Designing a nanobody against a Staphylococcaceae phage protein

The target, a phage protein from Staphylococcaceae, or possibly one domain of it: MKIKRKVQKNLPQLIEWVWKNGMRNIQYVCDNFESKSVVFNNEGKSEFSEHYSYSPEDTFTVEVEEEIDEETKLGLLLDHFINPYGQHYVGNIYQNRSINDVLEENDEMEISTNSIHLFDKETKEFILIWRDGKLVE

The starting nanobody, numbered sequentially along the chain: QVQLVESGGGLVQAGGSLRLSCAASGINGPPNNAGWYRQAPGKERELVAGIVGLTGSTYYADSVKGRFTISRDNAKNTVYLQMNSLKPEDTAVYYCAAKFIDGSGKAYWGQGTQVTVSS

A model of the two together, with the target as the first chain:
């Protein structure tokens, strides 16, 4: 399963990442100063905002795809479990744990894991990652 | 270092009552999901009662509904099982288990307390 994560890069890292991935016709703004930006044109060449100086401390937030599986340790998980009587409850909380960790701990208490959500700290949203015995496509 | 210790088991006549206690130590934070389980000789362990979340929603096996009551005292970090109208079929080792609001999600188990109900 692939999930999207936001990563901060400084200017050299941003340029290297964009060029390595062949990205074009895209703009990134400085995290702390919206008028300061870098544009990568239709030829993939970098163009900088007029009248601004760029420094090593400038950061740019990019979205990257990350592959996860049932063993990947994830920052914050929330379960939806079912007791032996078929009643549904939400939710135990897991920090720096994997999907398999959640399944194992619920099995230890003889409860079924129905689904697992990952909390995305950047968007403040829960992302469904596991349901009905498998990773979500 | 987290430990759950059950107490309050013993021998009681049918129709009698017992109150089990499960005291937690070595943990920061109250139980979020706790349950009482029982295992009779030659039987699989079964969930008897559970208590979940800050609201304390409870659930029970059909065999004990109306007779058993699960509760907790978060200030004492203790979970209780009040058992009334006991039957010989309730004879078992009773275990408590819990998950805590500490981010681990880990299930902790007590060592068990024997309950014997005589005819």
């Amino acid at each position: 399963m692939k999930i999207k994560r936001k990563v901060q890069k400084n200017l050299p890292q941003l340029i290297e990442w964009v060029w390595k991935n062949g990205m074009r016709n895209i703009q990134y703004v400085c995290d702390n100063f919206e008028s300061k930006s870098v544009v990568f044109n239709n030829e993939g060449k970098s163009e900088f905002s007029e009248h601004y100086s760029y420094s090593p401390e400038d950061t740019f937030t990019v979205e990257v795809e990350e592959e996860i599986d049932e063993e990947t340790k994830l920052g914050l998980l929330l379960d939806h479990f079912i007791n032996p009587y078929g009643q549904h409850y939400v939710g135990n909380i897991y920090q720096n744990r994997s999907i398999n960790d959640v399944l194992e701990e619920n099995d230890e208490m003889e409860i079924s894991t129905n689904s697992i959500h990952l909390f995305d700290k950047e968007t403040k949203e829960f992302i469904l990652i596991w349901r009905d015995g498998k990773l979500v496509e | 270092q987290v430990q759950l210790v059950e107490s309050g088991g013993g021998l009681v006549q049918a129709g009698g009552s017992l109150r089990l206690s499960c005291a937690a130590s070595g943990i920061n934070g109250p139980p979020n999901n706790a349950g009482w389980y029982r295992q009779a000789p030659g039987k699989e362990r079964e969930l008897v009662a559970g208590i979940v979340g800050l609201t304390g929603s409870t659930y029970y096996a059909d065999s004990v509904k109306g007779r058993f009551t699960i509760s907790r005292d978060n200030a004492k970090n203790t979970v209780y099982l009040q058992m009334n109208s006991l039957k010989p079929e309730d004879t078992a080792v009773y275990y408590c288990a819990a998950k805590f609001i500490d981010g681990s999600g880990k299930a902790y188990w007590g060592q068990g307390t024997q309950v014997t109900v005589s005819s």

All structures and binding effects here are computed, not measured.

1. A98I/K99M alters the binder's CDR3, where Ala98 grazes target Met109, and Lys99 rests against Asn92, Glu105 and Met109 while hydrogen bonding to Tyr94 and Asn106. Is this a predicted upgrade or downgrade? A large downgrade, with no reliable binding arrangement. Methionine cannot reproduce lysine's hydrogen bonds, though either replacement could be responsible.

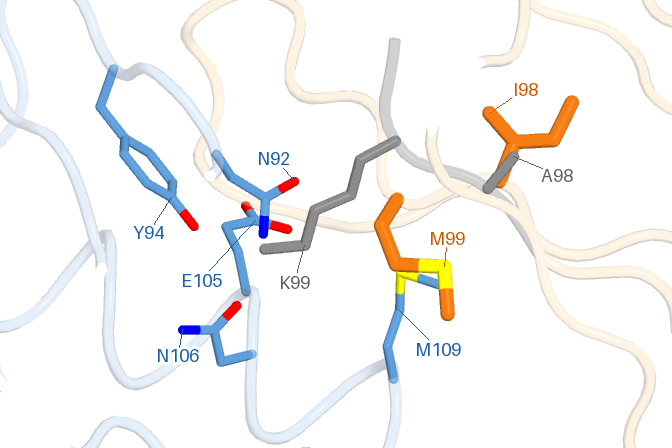
A98I/K99M laid onto the earlier pose near target Tyr94, Asn106 and Met109, with old side chains gray, new ones orange and target residues blue. Each close-up shows one of several predicted models, with close polar atoms joined by dashes; the text follows the consensus of the predictions, so the two can differ.

2. V52M replaces a CDR2 valine lying against target Phe81 and Tyr89. Would you expect it to loosen the binder's hold? No, the predicted hold is about unchanged, and Val52 stays. Methionine keeps both contacts and reaches Gly91, suggesting that this aromatic patch accepts a longer hydrophobic side chain without rewarding it.

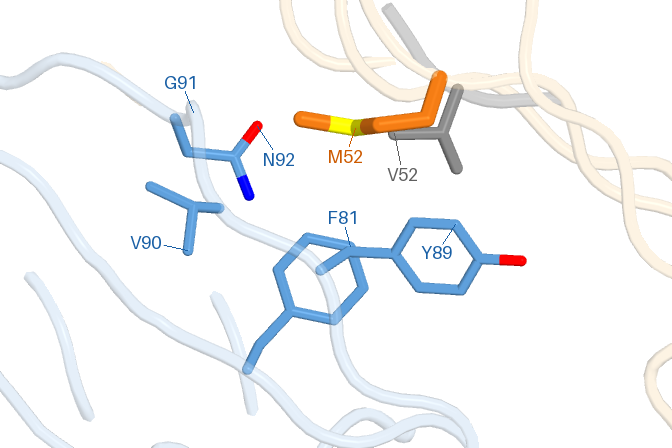
V52M beside target Phe81, Tyr89 and Gly91.

3. Binder Tyr59, in CDR2, sits against target Asn83, Tyr85 and Tyr89. Would Y59I strengthen the grip? No, the predicted grip is far weaker, and the model cannot place the binder with confidence. Short, branched isoleucine probably cannot cover the surface that a flat ring does.

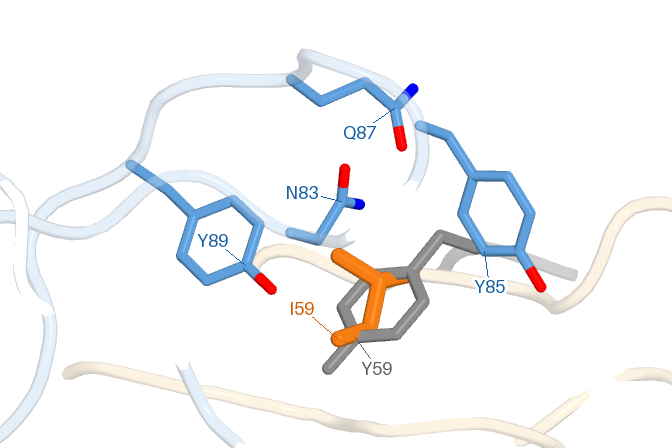
Y59I with target Asn83, Tyr85 and Tyr89.

4. Ala107 in CDR3 touches target Met109 and hydrogen bonds through its backbone to Glu105. With A107F, how would the binder fare against the running best? Likely worse. The ring contacts Glu105, Glu108 and Met109, but the backbone bond goes and the binder shifts. Framework Tyr37 loses its contacts with Met109 and Glu110 and bonds to the Glu108 backbone instead. The extra bulk seems to push the binder off a better fit.

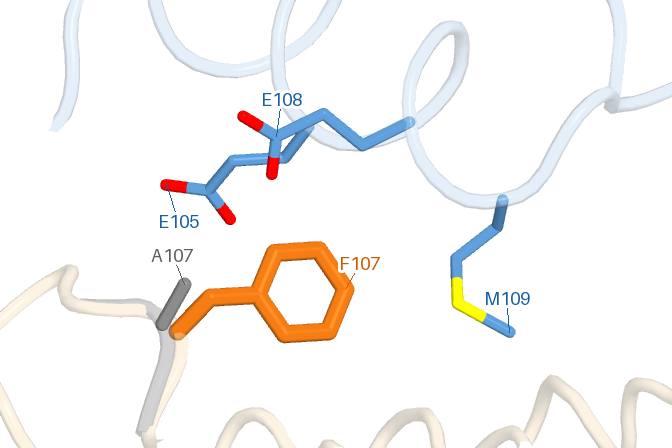
A107F near target Glu105, Glu108 and Met109, with the old binder laid onto the new pose.

5. Gly35 in the binder's CDR1 only brushes target Met109. Does G35S give better affinity than the running best has? No, predicted affinity is poorer, and no dependable pose emerges. The faint original contact explains little, but there may be no room for a side chain.

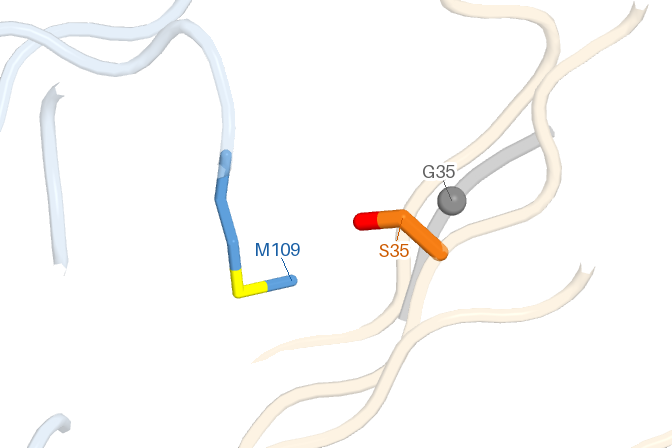
G35S next to target Met109.

6. K99Q changes only the CDR3 lysine that bonds to target Tyr94 and Asn106 and lies along Glu105. Is it a predicted upgrade or downgrade? A steep downgrade, leaving the binder's placement uncertain. Glutamine can hydrogen bond but is shorter and neutral, so this site probably needs lysine's reach, its positive charge, or both.

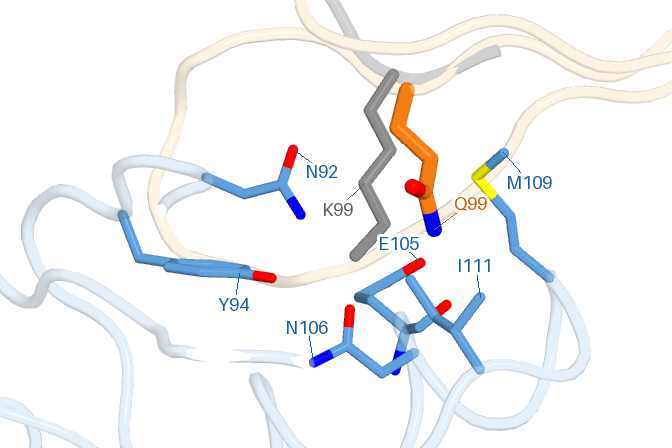
K99Q laid onto the earlier pose among target Tyr94, Glu105 and Asn106.

7. S57R/Y59R replaces CDR2's Ser57, which skims target Tyr89, and Tyr59, which meets Asn83, Tyr85 and Tyr89. Would you expect the hold to loosen? Yes, greatly in the prediction, which finds no convincing pose. Losing the ring is a plausible cause, as with Y59I, but the effect of Arg57 cannot be separated out.

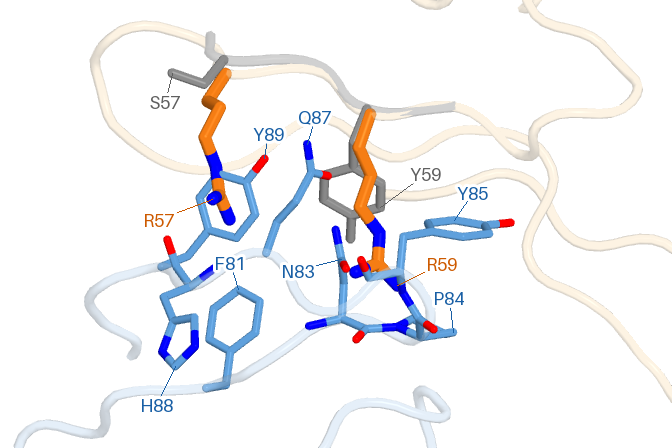
S57R/Y59R laid onto the earlier pose by target Asn83, Tyr85 and Tyr89.

8. G35Y puts an aromatic ring on CDR1 where glycine hardly reaches target Met109. Would it strengthen the grip? No, the modelled grip weakens, without a settled pose. Since both small serine and large tyrosine do worse, the position may depend on glycine's lack of bulk or its backbone freedom.

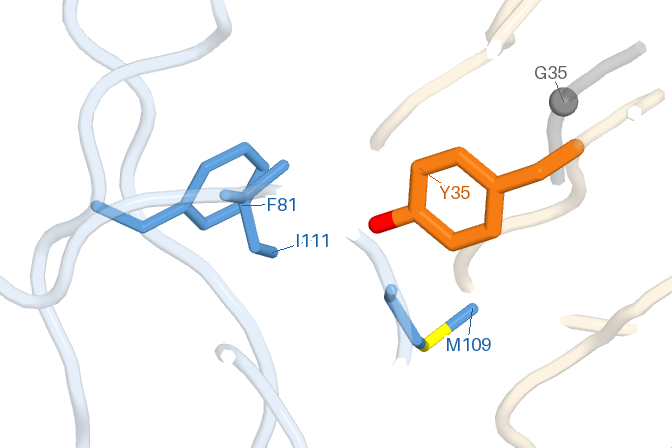
G35Y near target Phe81, Met109 and Ile111.

9. Gly103 in CDR3 forms a backbone-to-backbone hydrogen bond with target Gln95. How would a binder carrying G103M fare? Likely on par with the running best, so glycine stays. The bond survives, as it needs no particular side chain, and methionine's added contact with Gln95 apparently contributes little.

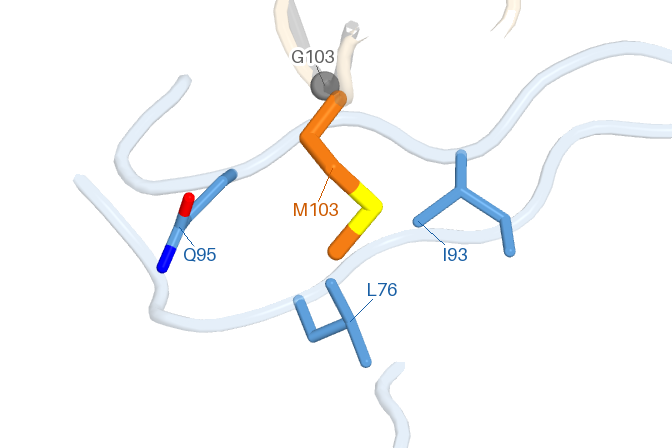
G103M beside target Ile93 and Gln95.

10. K99Q/G105A replaces CDR3's Lys99, bonded to target Tyr94 and Asn106, and Gly105, in faint contact with target Ile93, Tyr94 and Glu105. Does the pair improve affinity? No, predicted affinity is far poorer, with no trustworthy pose. K99Q alone does similar damage, so this says little about alanine beyond its failure to compensate.

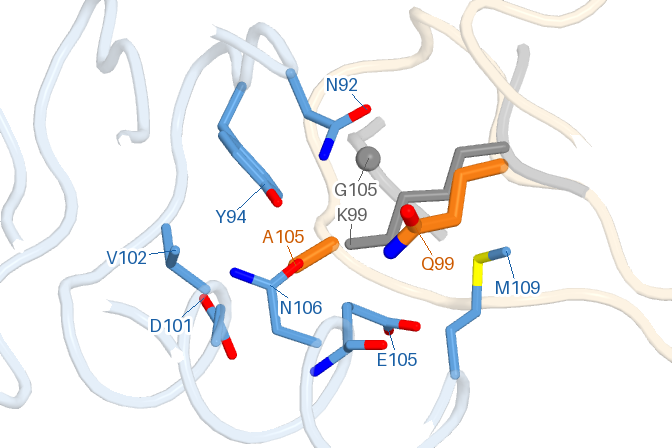
K99Q/G105A laid onto the earlier pose near target Tyr94, Glu105 and Asn106.

11. G105P places proline at that same CDR3 glycine, on the fringe of target Ile93, Tyr94 and Glu105. Is it a predicted upgrade or downgrade? An upgrade, and it becomes the running best. Pro105 nestles against target Asp101. In CDR1, Asn32 trades its hydrogen bond to target Asn92 for close contact there and a bond to the Ile93 backbone, while Asn33 gains a backbone bond to Asn92. Binder Gly103 and Ser104 lose their backbone bonds to Gln95 and Arg97. Proline restricts the backbone and may hold the loop in a better-fitting shape.

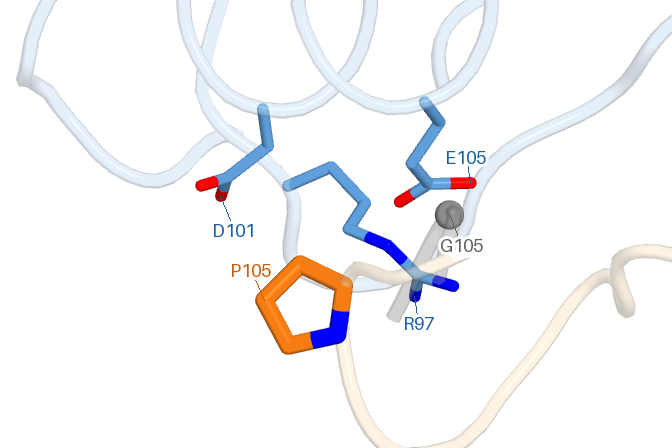
G105P with target Arg97, Asp101 and Glu105, the old binder laid onto the new pose.

12. I101V/D102S is made on the Pro105 design. In CDR3, Ile101 lies against target Ile93 and Gln95 and makes backbone bonds to Gln95 and Arg97, while Asp102 only grazes the latter two. Would you expect a looser hold? No, the predicted hold tightens, and both replacements carry forward. Val101 keeps its contacts except the Arg97 bond. The backbones of Ser102 and Ser104 now bond to Arg97, and Lys99 gains a salt bridge with Glu105, although binder Phe100 loses its Arg97 bond and Tyr37 its snug contact with Met109. Smaller side chains, or one less negative charge near an acidic helix, may help the loop settle, but neither replacement can be credited alone.

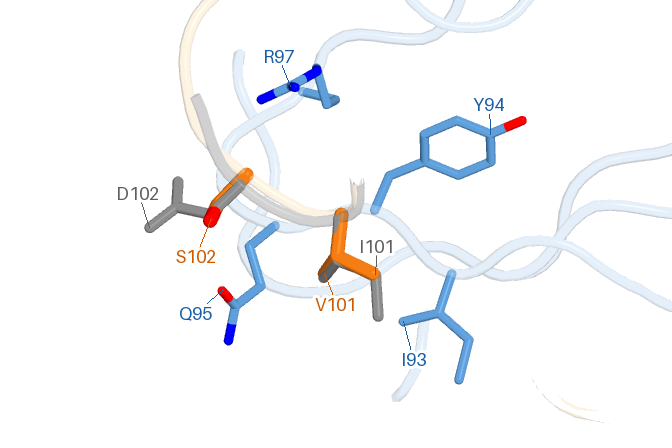
I101V/D102S alongside target Ile93, Gln95 and Arg97.

13. In this running best, binder Lys99 pairs with target Glu105 as well as bonding to Tyr94 and Asn106. Would K99Q strengthen the grip in the altered loop? No, predicted binding is again far weaker, and no clear pose is found. Neutral glutamine cannot form the salt bridge, and the other loop changes do not appear to make lysine dispensable.

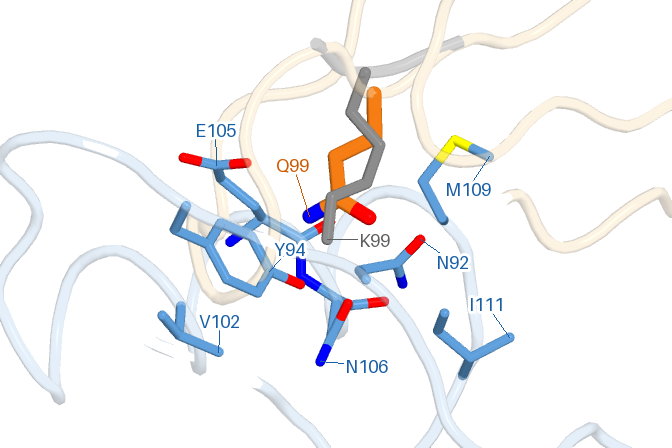
K99Q laid onto the running best's pose among target Tyr94, Glu105 and Asn106.

14. Lys106 in CDR3 now makes only glancing contact with target Glu105 and Glu108. How would K106R fare? Likely on par with the running best, which is kept. Arginine stays just as peripheral, although Tyr37 regains its fit against Met109 and Phe100 its bond to Arg97. Exchanging one positive side chain for another at the edge seems to matter little.

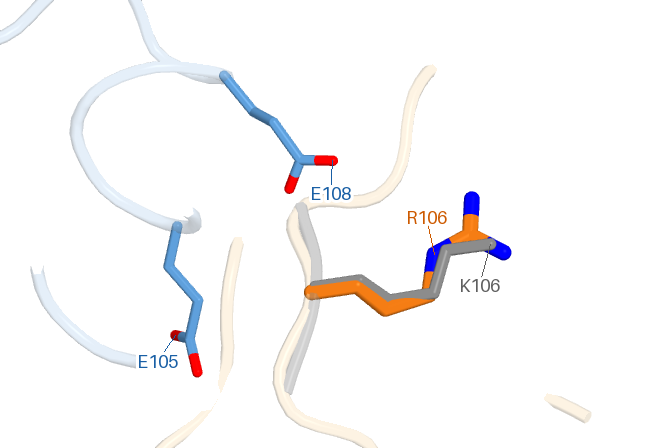
K106R near target Glu105 and Glu108.

15. Pro31 in CDR1 has no lasting contact with the target. Does P31L give better affinity than the running best has? No, predicted affinity is far poorer, and the pose is unresolved. Contacts do not explain this, though proline may shape the loop that presents Asn32 and Asn33.

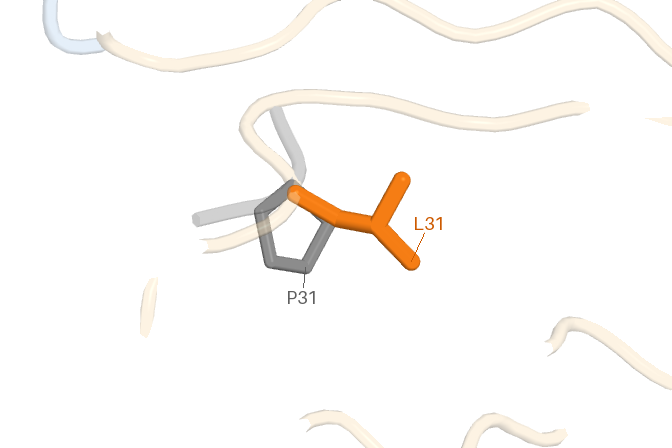
P31L, with no target residue close enough to draw.

The best design overall carries I101V/D102S/G105P. It is predicted to bind far better than the start, with a moderately confident interface.

Its sequence: QVQLVESGGGLVQAGGSLRLSCAASGINGPPNNAGWYRQAPGKERELVAGIVGLTGSTYYADSVKGRFTISRDNAKNTVYLQMNSLKPEDTAVYYCAAKFVSGSPKAYWGQGTQVTVSS

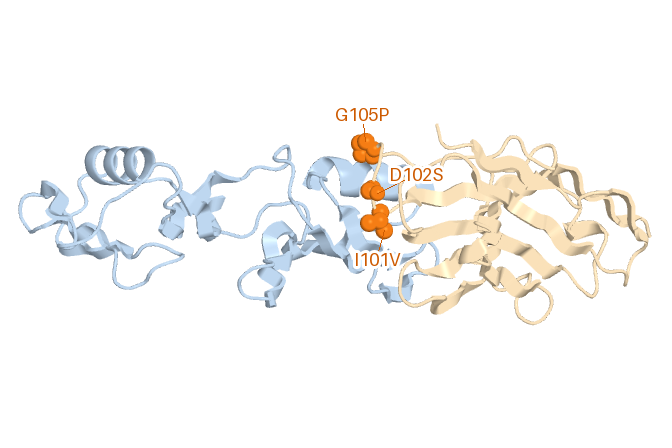
The final complex, with the target pale blue, the binder pale orange and side chains that differ from the start as orange spheres.

Against this target, the predictions favor a long, positive lysine at binder position 99, reaching Tyr94, Glu105 and Asn106, and an aromatic tyrosine at 59, covering Phe81, Asn83, Tyr85 and Tyr89. Beside it, position 52 accepts hydrophobic valine or methionine. In CDR3 they favor Pro105 together with the Val101/Ser102 pair, in a loop whose backbone bonds to target Gln95 and Arg97. Binder Asn32 and Asn33 bond around target Asn92 and Ile93, framework Tyr37 and Arg45 engage Met109 and Glu110, and Leu47 meets Pro84 and Tyr85, though none of these was varied.

The predictions argue against removing Lys99's charge or Tyr59's ring, adding a side chain at Gly35, putting a bulky ring at Ala107, or giving up Pro31. Extra contacts alone, as with methionine at 52 or 103, bring no computed gain.